User: The target is the acyl-coenzyme A thioesterase THEM4: MSEWIDDGYCIACGENNPIGMHLKFEAVGEGIEAKYAFPREFQGYSNMAHGGMIALLLDEIMVNLPWKKYNTPVVSADIRIKLKKPIMTGEPVRARAWFVKEKSRVFIVKSEVLLEKDGTIAAEGEALCVKVDGKKTGI

The starting nanobody, numbered sequentially: QVQLQESGGGLVQPGGSLRLSCAASGFPLSQYATRWYRQAPGEEREFVAFISWNGDNTNYADSVKGRFTISRDNGKNTLYLQMNSLKPEDTAVYFCVAMDGKRVFSWGQGTQVTVSS

The predicted pose of the binder on its target:
């Protein structure tokens, strides 16, 4: 049986992708968090993290929550991102994700990126995460 | 530095029981969801069981439901697999795995389980 295998090359969390974000996720309460600082290589306008890289952070943490809590692979069927404040390259941030609703075939997951310096919410995400067929996961 | 080490494998008769242990060193197992996998010669590696980082959620492959029980003791930094009513088709090398979300954080070295009369 084939399974959905992480080969280490994921752009967001893959250890073997030399240009990846190399995200790590910590369990906190009923959710997960990731600490990060966007390097210059991921800037959009000068000294600002690219909005697409912020969206990638939010998407990845939301996808990893079902994996971490339930061993459930998901695909993001709908992702909504709100970019509220700029994040500077090099600025420490913390991403967090949590379930809003857990249904038989889907999860509704929310996420935030906070500036470490003062807790300001710089970005928000919401995703409809659709469970992948269990037989195809091997997990 | 970071290591998962299985123990408790061996030879057992059909219908028998074994308990596998997986000791984690160099990191706190409590931060990771964990799994048991197995691989028989000439076959693909197969999921056996999952347990969430705090023990609240488990799931099992259909082939082992009702016979195997995964558990963890975060105070001892150890994952367990209780295997009952063993069958010849359970013969395999069993691996524990720590997961950081969808990503494999660390694999164990494997322990052989052989179910034979």
């Amino acid at each position: 049986m084939s399974e959905w295998i992480d080969d280490g090359y994921c752009i967001a969390c893959g250890e073997n992708n030399p240009i990846g974000m190399h995200l790590k996720f910590e369990a906190v309460g009923e959710g997960i968090e990731a600490k990060y600082a966007f390097p210059r290589e991921f800037q959009g306008y000068s000294n600002m993290a690219h909005g697409g890289m912020i969206a990638l952070l939010l998407d990845e943490i939301m996808v990893n929550l079902p994996w971490k809590k339930y061993n459930t692979p998901v695909v993001s069927a709908d992702i909504r991102i709100k970019l509220k404040k700029p994040i500077m390259t090099g600025e420490p941030v913390r991403a967090r994700a949590w379930f809003v609703k857990e249904k038989s075939r889907v999860f509704i997951v929310k996420s935030e990126v906070l500036l470490e310096k003062d807790g300001t919410i710089a970005a928000e995400g919401e995703a409809l995460c659709v469970k992948v067929d269990g037989k195809k996961t091997g997990i | 530095q970071v290591q998962l080490q299985e123990s408790g494998g061996g030879l057992v008769q059909p219908g028998g029981s074994l308990r596998l242990s997986c000791a984690a060193s160099g990191f706190p197992l409590s931060q990771y969801a964990t799994r048991w996998y197995r691989q028989a010669p000439g076959e693909e590696r197969e999921f056996v069981a999952f347990i969430s980082w705090n023990g609240d959620n488990t799931n099992y492959a259909d082939s082992v439901k009702g016979r195997f029980t995964i558990s963890r003791d975060n105070g001892k930094n150890t994952l367990y697999l209780q295997m009952n009513s063993l069958k010849p088709e359970d013969t395999a090398v069993y691996f524990c795995v720590a997961m950081d979300g969808k990503r494999v954080f660390s694999w164990g070295q494997g322990t052989q389980v052989t179910v034979s009369s």

Expert: Every structure and binding outcome here is a computed prediction, not a measurement.

User: What does R35L+R103K do to the nanobody?

Expert: It is predicted to bind more weakly. In CDR1, R35 hydrogen-bonds to target N71 and lies against W67, while CDR3's R103 forms a salt bridge with target E15. Leucine cannot make that hydrogen bond, and lysine keeps the charge but offers fewer donors. The variant has no reliable pose, and either edit could be responsible.

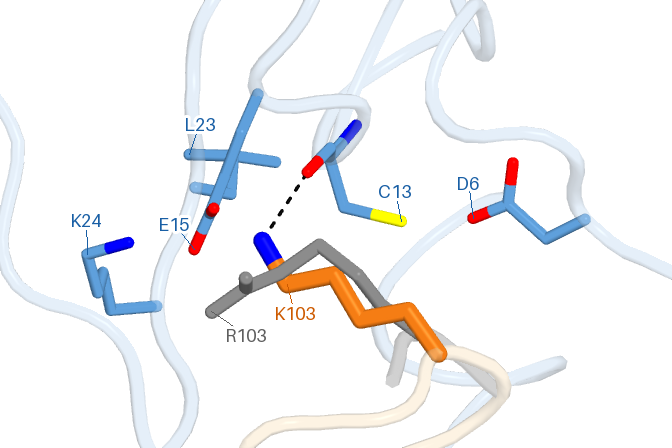
R103K near target D6, C13, E15 and K24, with the old side chain gray, the new one orange and target residues blue. Throughout, dashed lines are the polar contacts of just the one model drawn; the text goes by what most predictions agree on, which may be fewer bonds.

User: How about N57I+K102S?

Expert: This pair is predicted to diminish binding sharply. N57 in CDR2 rests on target Y70. K102 in CDR3 runs along target C10, C13 and W67 to pair with E60. Serine has neither that reach nor that charge, a plausible cause, though the edits are not separated and the new pose is uncertain.

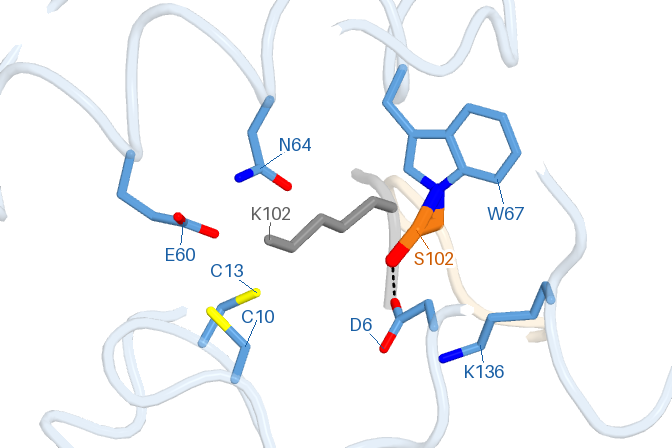
K102S with target C10, C13, E60 and W67.

User: And R35A alone?

Expert: The modelled interaction is essentially unchanged, so the parent stays. Alanine gives up the contacts with target W67 and N71, which suggests they are dispensable. That casts suspicion on R103K in the first step, although leucine at 35 might cause trouble of its own.

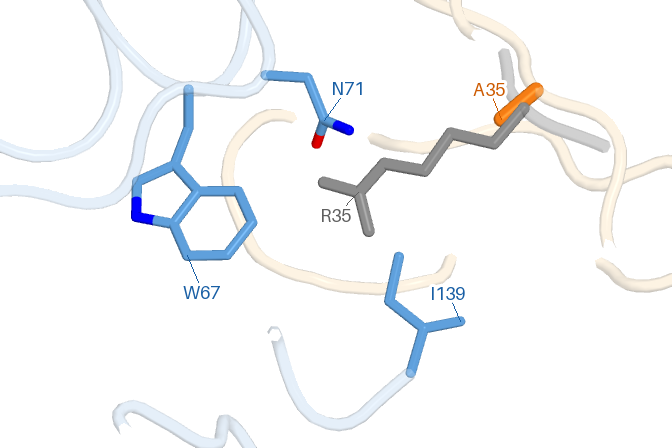
R35A with target W67, N71 and I139.

User: What happens with F50Y?

Expert: It is predicted to destabilize the complex. F50 in CDR2 sits against target K69, Y70 and N71, at the end of a helix. Tyrosine's hydroxyl may lack room or a partner there, but no dependable pose shows this.

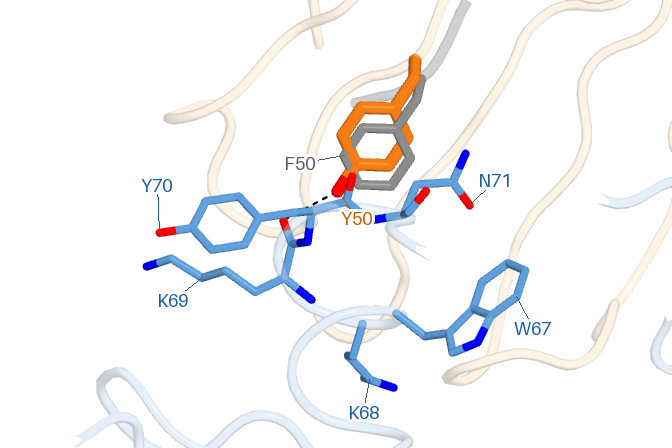
F50Y with target K69, Y70 and N71.

User: What about D100R+G101D in CDR3?

Expert: This is expected to be a much weaker binder, with no settled pose. D100 hydrogen-bonds to the backbone of target F25 and forms a salt bridge with K68. Arginine would put a positive charge near target K24 and K68, while aspartate adds bulk where G101 grazes target N64, W67 and K68. Either could hurt.

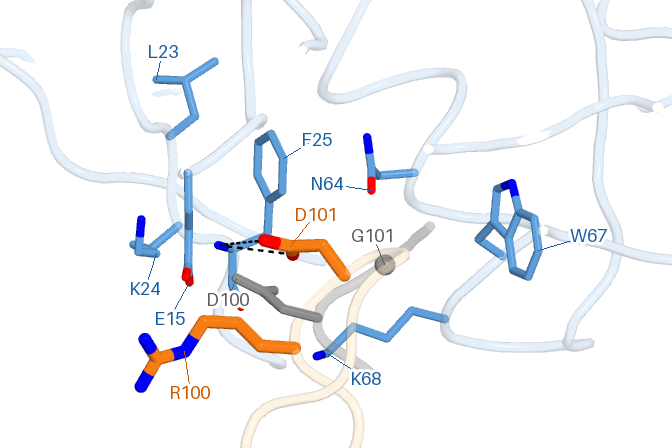
D100R+G101D with target K24, F25, N64, W67 and K68.

User: Next is P28T+Q31T, in CDR1.

Expert: The modelled interaction gets stronger, and this becomes the parent. Position 28 has no lasting target contact before or after. T31, like Q31, hydrogen-bonds to the backbone of target A27 and uses its own backbone to bond with K68. These unchanged contacts explain nothing, and neither edit can take sole credit.

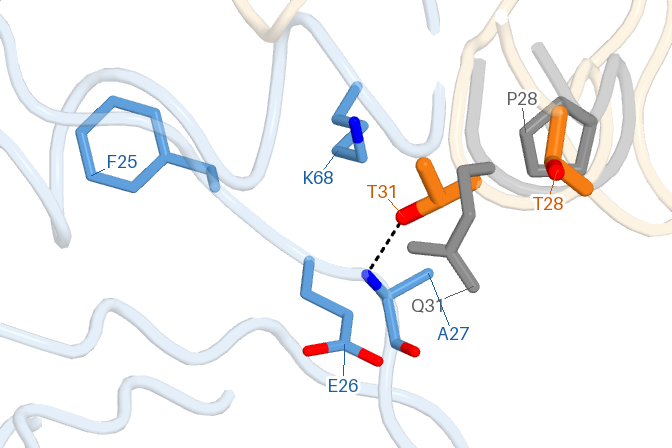
P28T+Q31T with target E26, A27 and K68.

User: How does R103W fare?

Expert: It is predicted to bind far more weakly. R103 touches target C13 and K24 and pairs with E15. Tryptophan removes the nearby like charge facing K24, but cannot form the salt bridge, and no clear pose emerges. This acidic loop region seems to suit arginine's charge and shape.

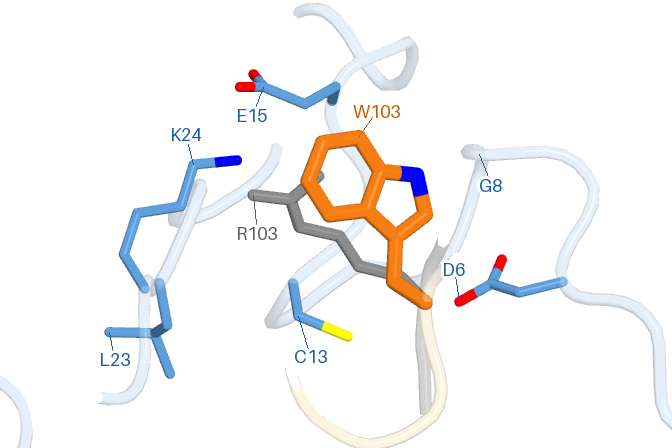
R103W with target C13, E15 and K24.

User: And T31I+F50W?

Expert: Together they are predicted to destabilize the complex severely, leaving its geometry uncertain. Both enlarge a side chain, one by target A27 and K68, the other against K69, Y70 and N71. Given the F50Y result, crowding at 50 is plausible, but isoleucine's share is unknown.

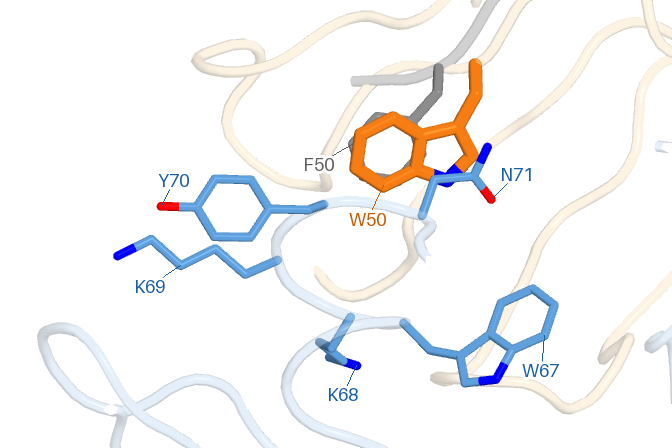
F50W with target K69, Y70 and N71.

User: What does N59P do?

Expert: The modelled interaction gets much weaker, and the nanobody cannot be placed reliably. N59 in CDR2 hydrogen-bonds to target N71 and the backbone of Y70. Proline has no donor to offer and may also distort the nanobody's strand.

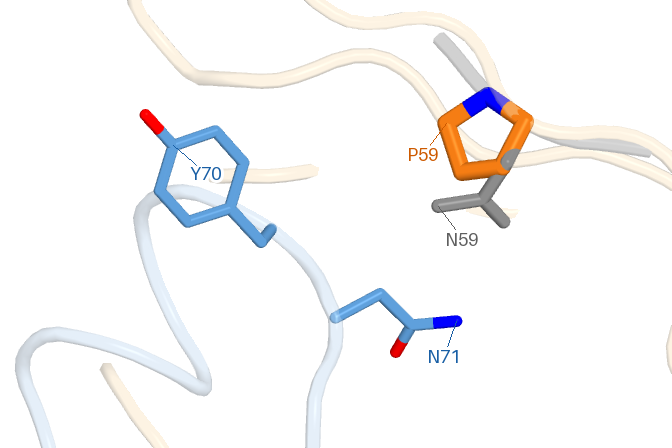
N59P with target Y70 and N71.

User: What about V104P?

Expert: It is predicted to boost binding greatly and joins the parent. Neither residue at this CDR3 position makes steady target contact. Elsewhere, binder S52 now meets target K69, and binder W53 gains contact with E30 and a hydrogen bond to G29's backbone. The salt bridge from D100 to target K68 disappears, as do contacts from R35 to target I139 and from R103 to target K24. Proline may stiffen CDR3 in a favorable shape, subtly adjusting the fit.

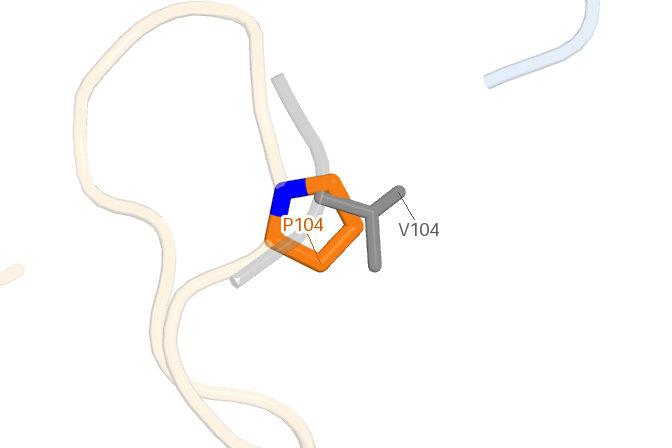
V104P, with no target residue close enough to draw.

User: How about Y32V+N57H?

Expert: That is expected to be a far weaker binder. Position 32 in CDR1 only brushes target K68 either way. H57 still lies on target Y70 but lacks N57's hydrogen bond to the backbone of K69. Binder T31 and D100 also lose their backbone bonds to target K68, and a new salt bridge from binder D56 to target K69 apparently cannot compensate. Which edit matters more is unresolved.

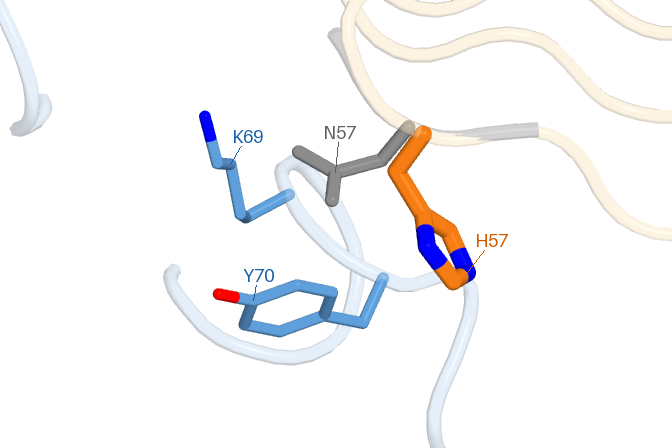
N57H with target K69 and Y70.

User: And G101M?

Expert: It is predicted to diminish binding drastically, with no trustworthy pose. G101 lies just off the target helix bearing N64, W67 and K68. A side chain may not fit there, or CDR3 may need glycine's backbone freedom. Both ideas also fit the earlier pair containing G101D.

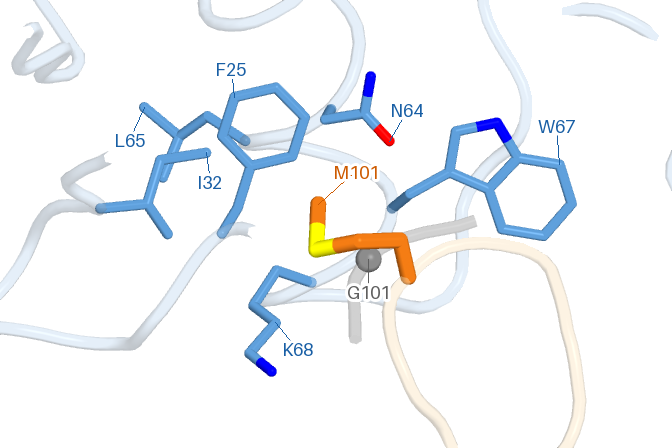
G101M with target N64, W67 and K68.

User: What happens with F50N?

Expert: The nanobody is predicted to bind much more weakly. Asparagine trades the ring's packing against target K69, Y70 and N71 for a hydrogen bond to Y70's backbone. The pose shifts: binder T31 and A33 lose contacts with target K68, and S52 slides from target K69 to Y70. The ring probably holds this surface in register.

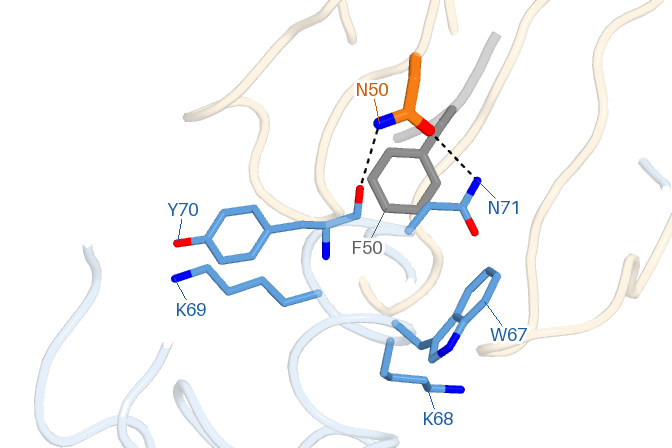
F50N with target K69, Y70 and N71.

User: And F50Y on the current parent?

Expert: It is predicted to destabilize the complex again, this time heavily, and the pose is unresolved. With larger and smaller replacements faring poorly, the patch at target K69, Y70 and N71 appears to favor phenylalanine's size and nonpolar ring.

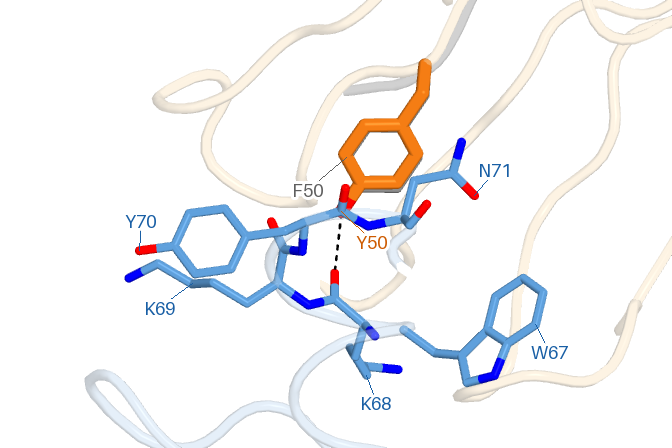
F50Y with target K69, Y70 and N71.

User: What does K102L do?

Expert: The modelled interaction gets far weaker, with no convincing placement. K102 contacts target D6, C10, C13 and W67, bonds to N64 through its backbone and forms a salt bridge with E60. Leucine is hydrophobic like lysine's stem, but shorter, branched and uncharged. As with serine, losing the long reach to E60 is a likely cost.

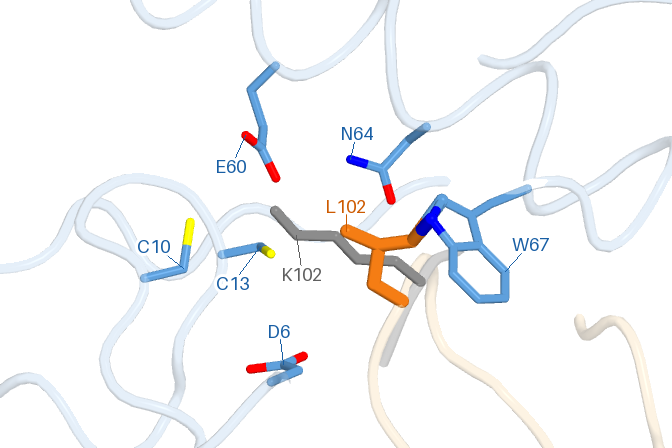
K102L with target D6, C13, E60 and W67.

User: What about T31V?

Expert: It is expected to be a stronger binder and is carried forward. Valine swaps threonine's hydroxyl for a methyl, keeps the backbone hydrogen bonds to target A27 and K68, and adds packing against E26. Binder D100 gains contact with target F25, while binder M99 loses a backbone bond to K68. The hydroxyl seems unnecessary beside this target strand, where a nonpolar group may fit better.

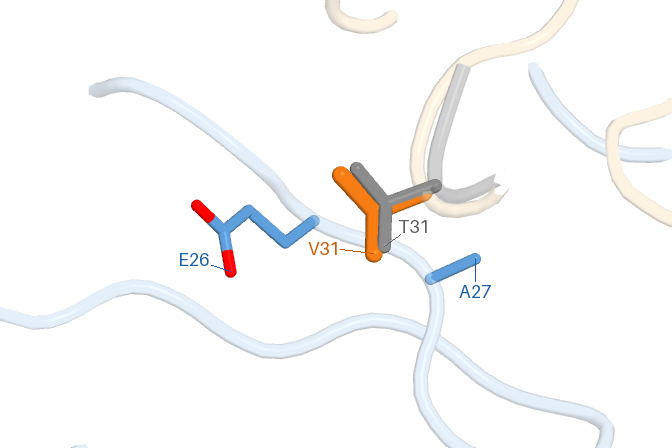
T31V with target E26 and A27.

User: Which design comes out best overall?

Expert: The one carrying P28T+Q31V+V104P relative to the start. It is predicted to bind far more tightly, with a confidently modelled interface: QVQLQESGGGLVQPGGSLRLSCAASGFTLSVYATRWYRQAPGEEREFVAFISWNGDNTNYADSVKGRFTISRDNGKNTLYLQMNSLKPEDTAVYFCVAMDGKRPFSWGQGTQVTVSS

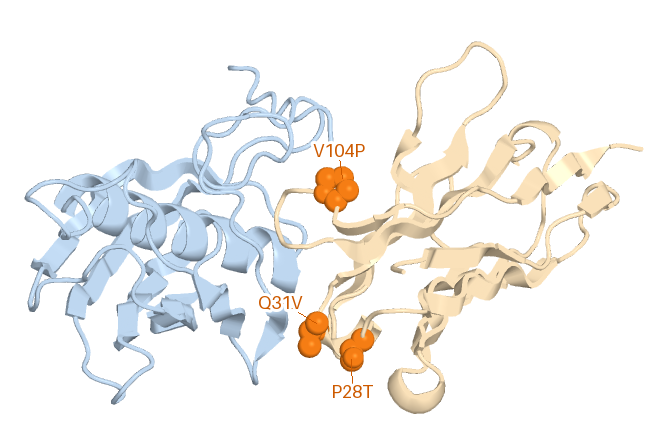
The final complex, with the target pale blue, the binder pale orange and side chains that differ from the start as orange spheres.

User: What does this target want from a binder?

Expert: The predictions favor long, positive side chains facing its acidic residues: K102 for target D6 and E60, and R103 for target D6 and E15. Nearby, they favor glycine at 101 against the helix. D100 bonds to target F25 and K68, though it is never edited alone.

Around target K69, Y70 and N71, they favor phenylalanine at 50, supported by W53 and by hydrogen-bonding asparagines at 57 and 59, with firmer evidence for 59 than for 57. A small nonpolar side chain suits position 31, whose backbone bonds to target A27 and K68. Proline is favored at 104 despite making no steady contact, while R35 appears dispensable.

The things to avoid are removing the charge at 102 or 103, adding bulk at 101, changing the ring at 50 and placing proline at 59.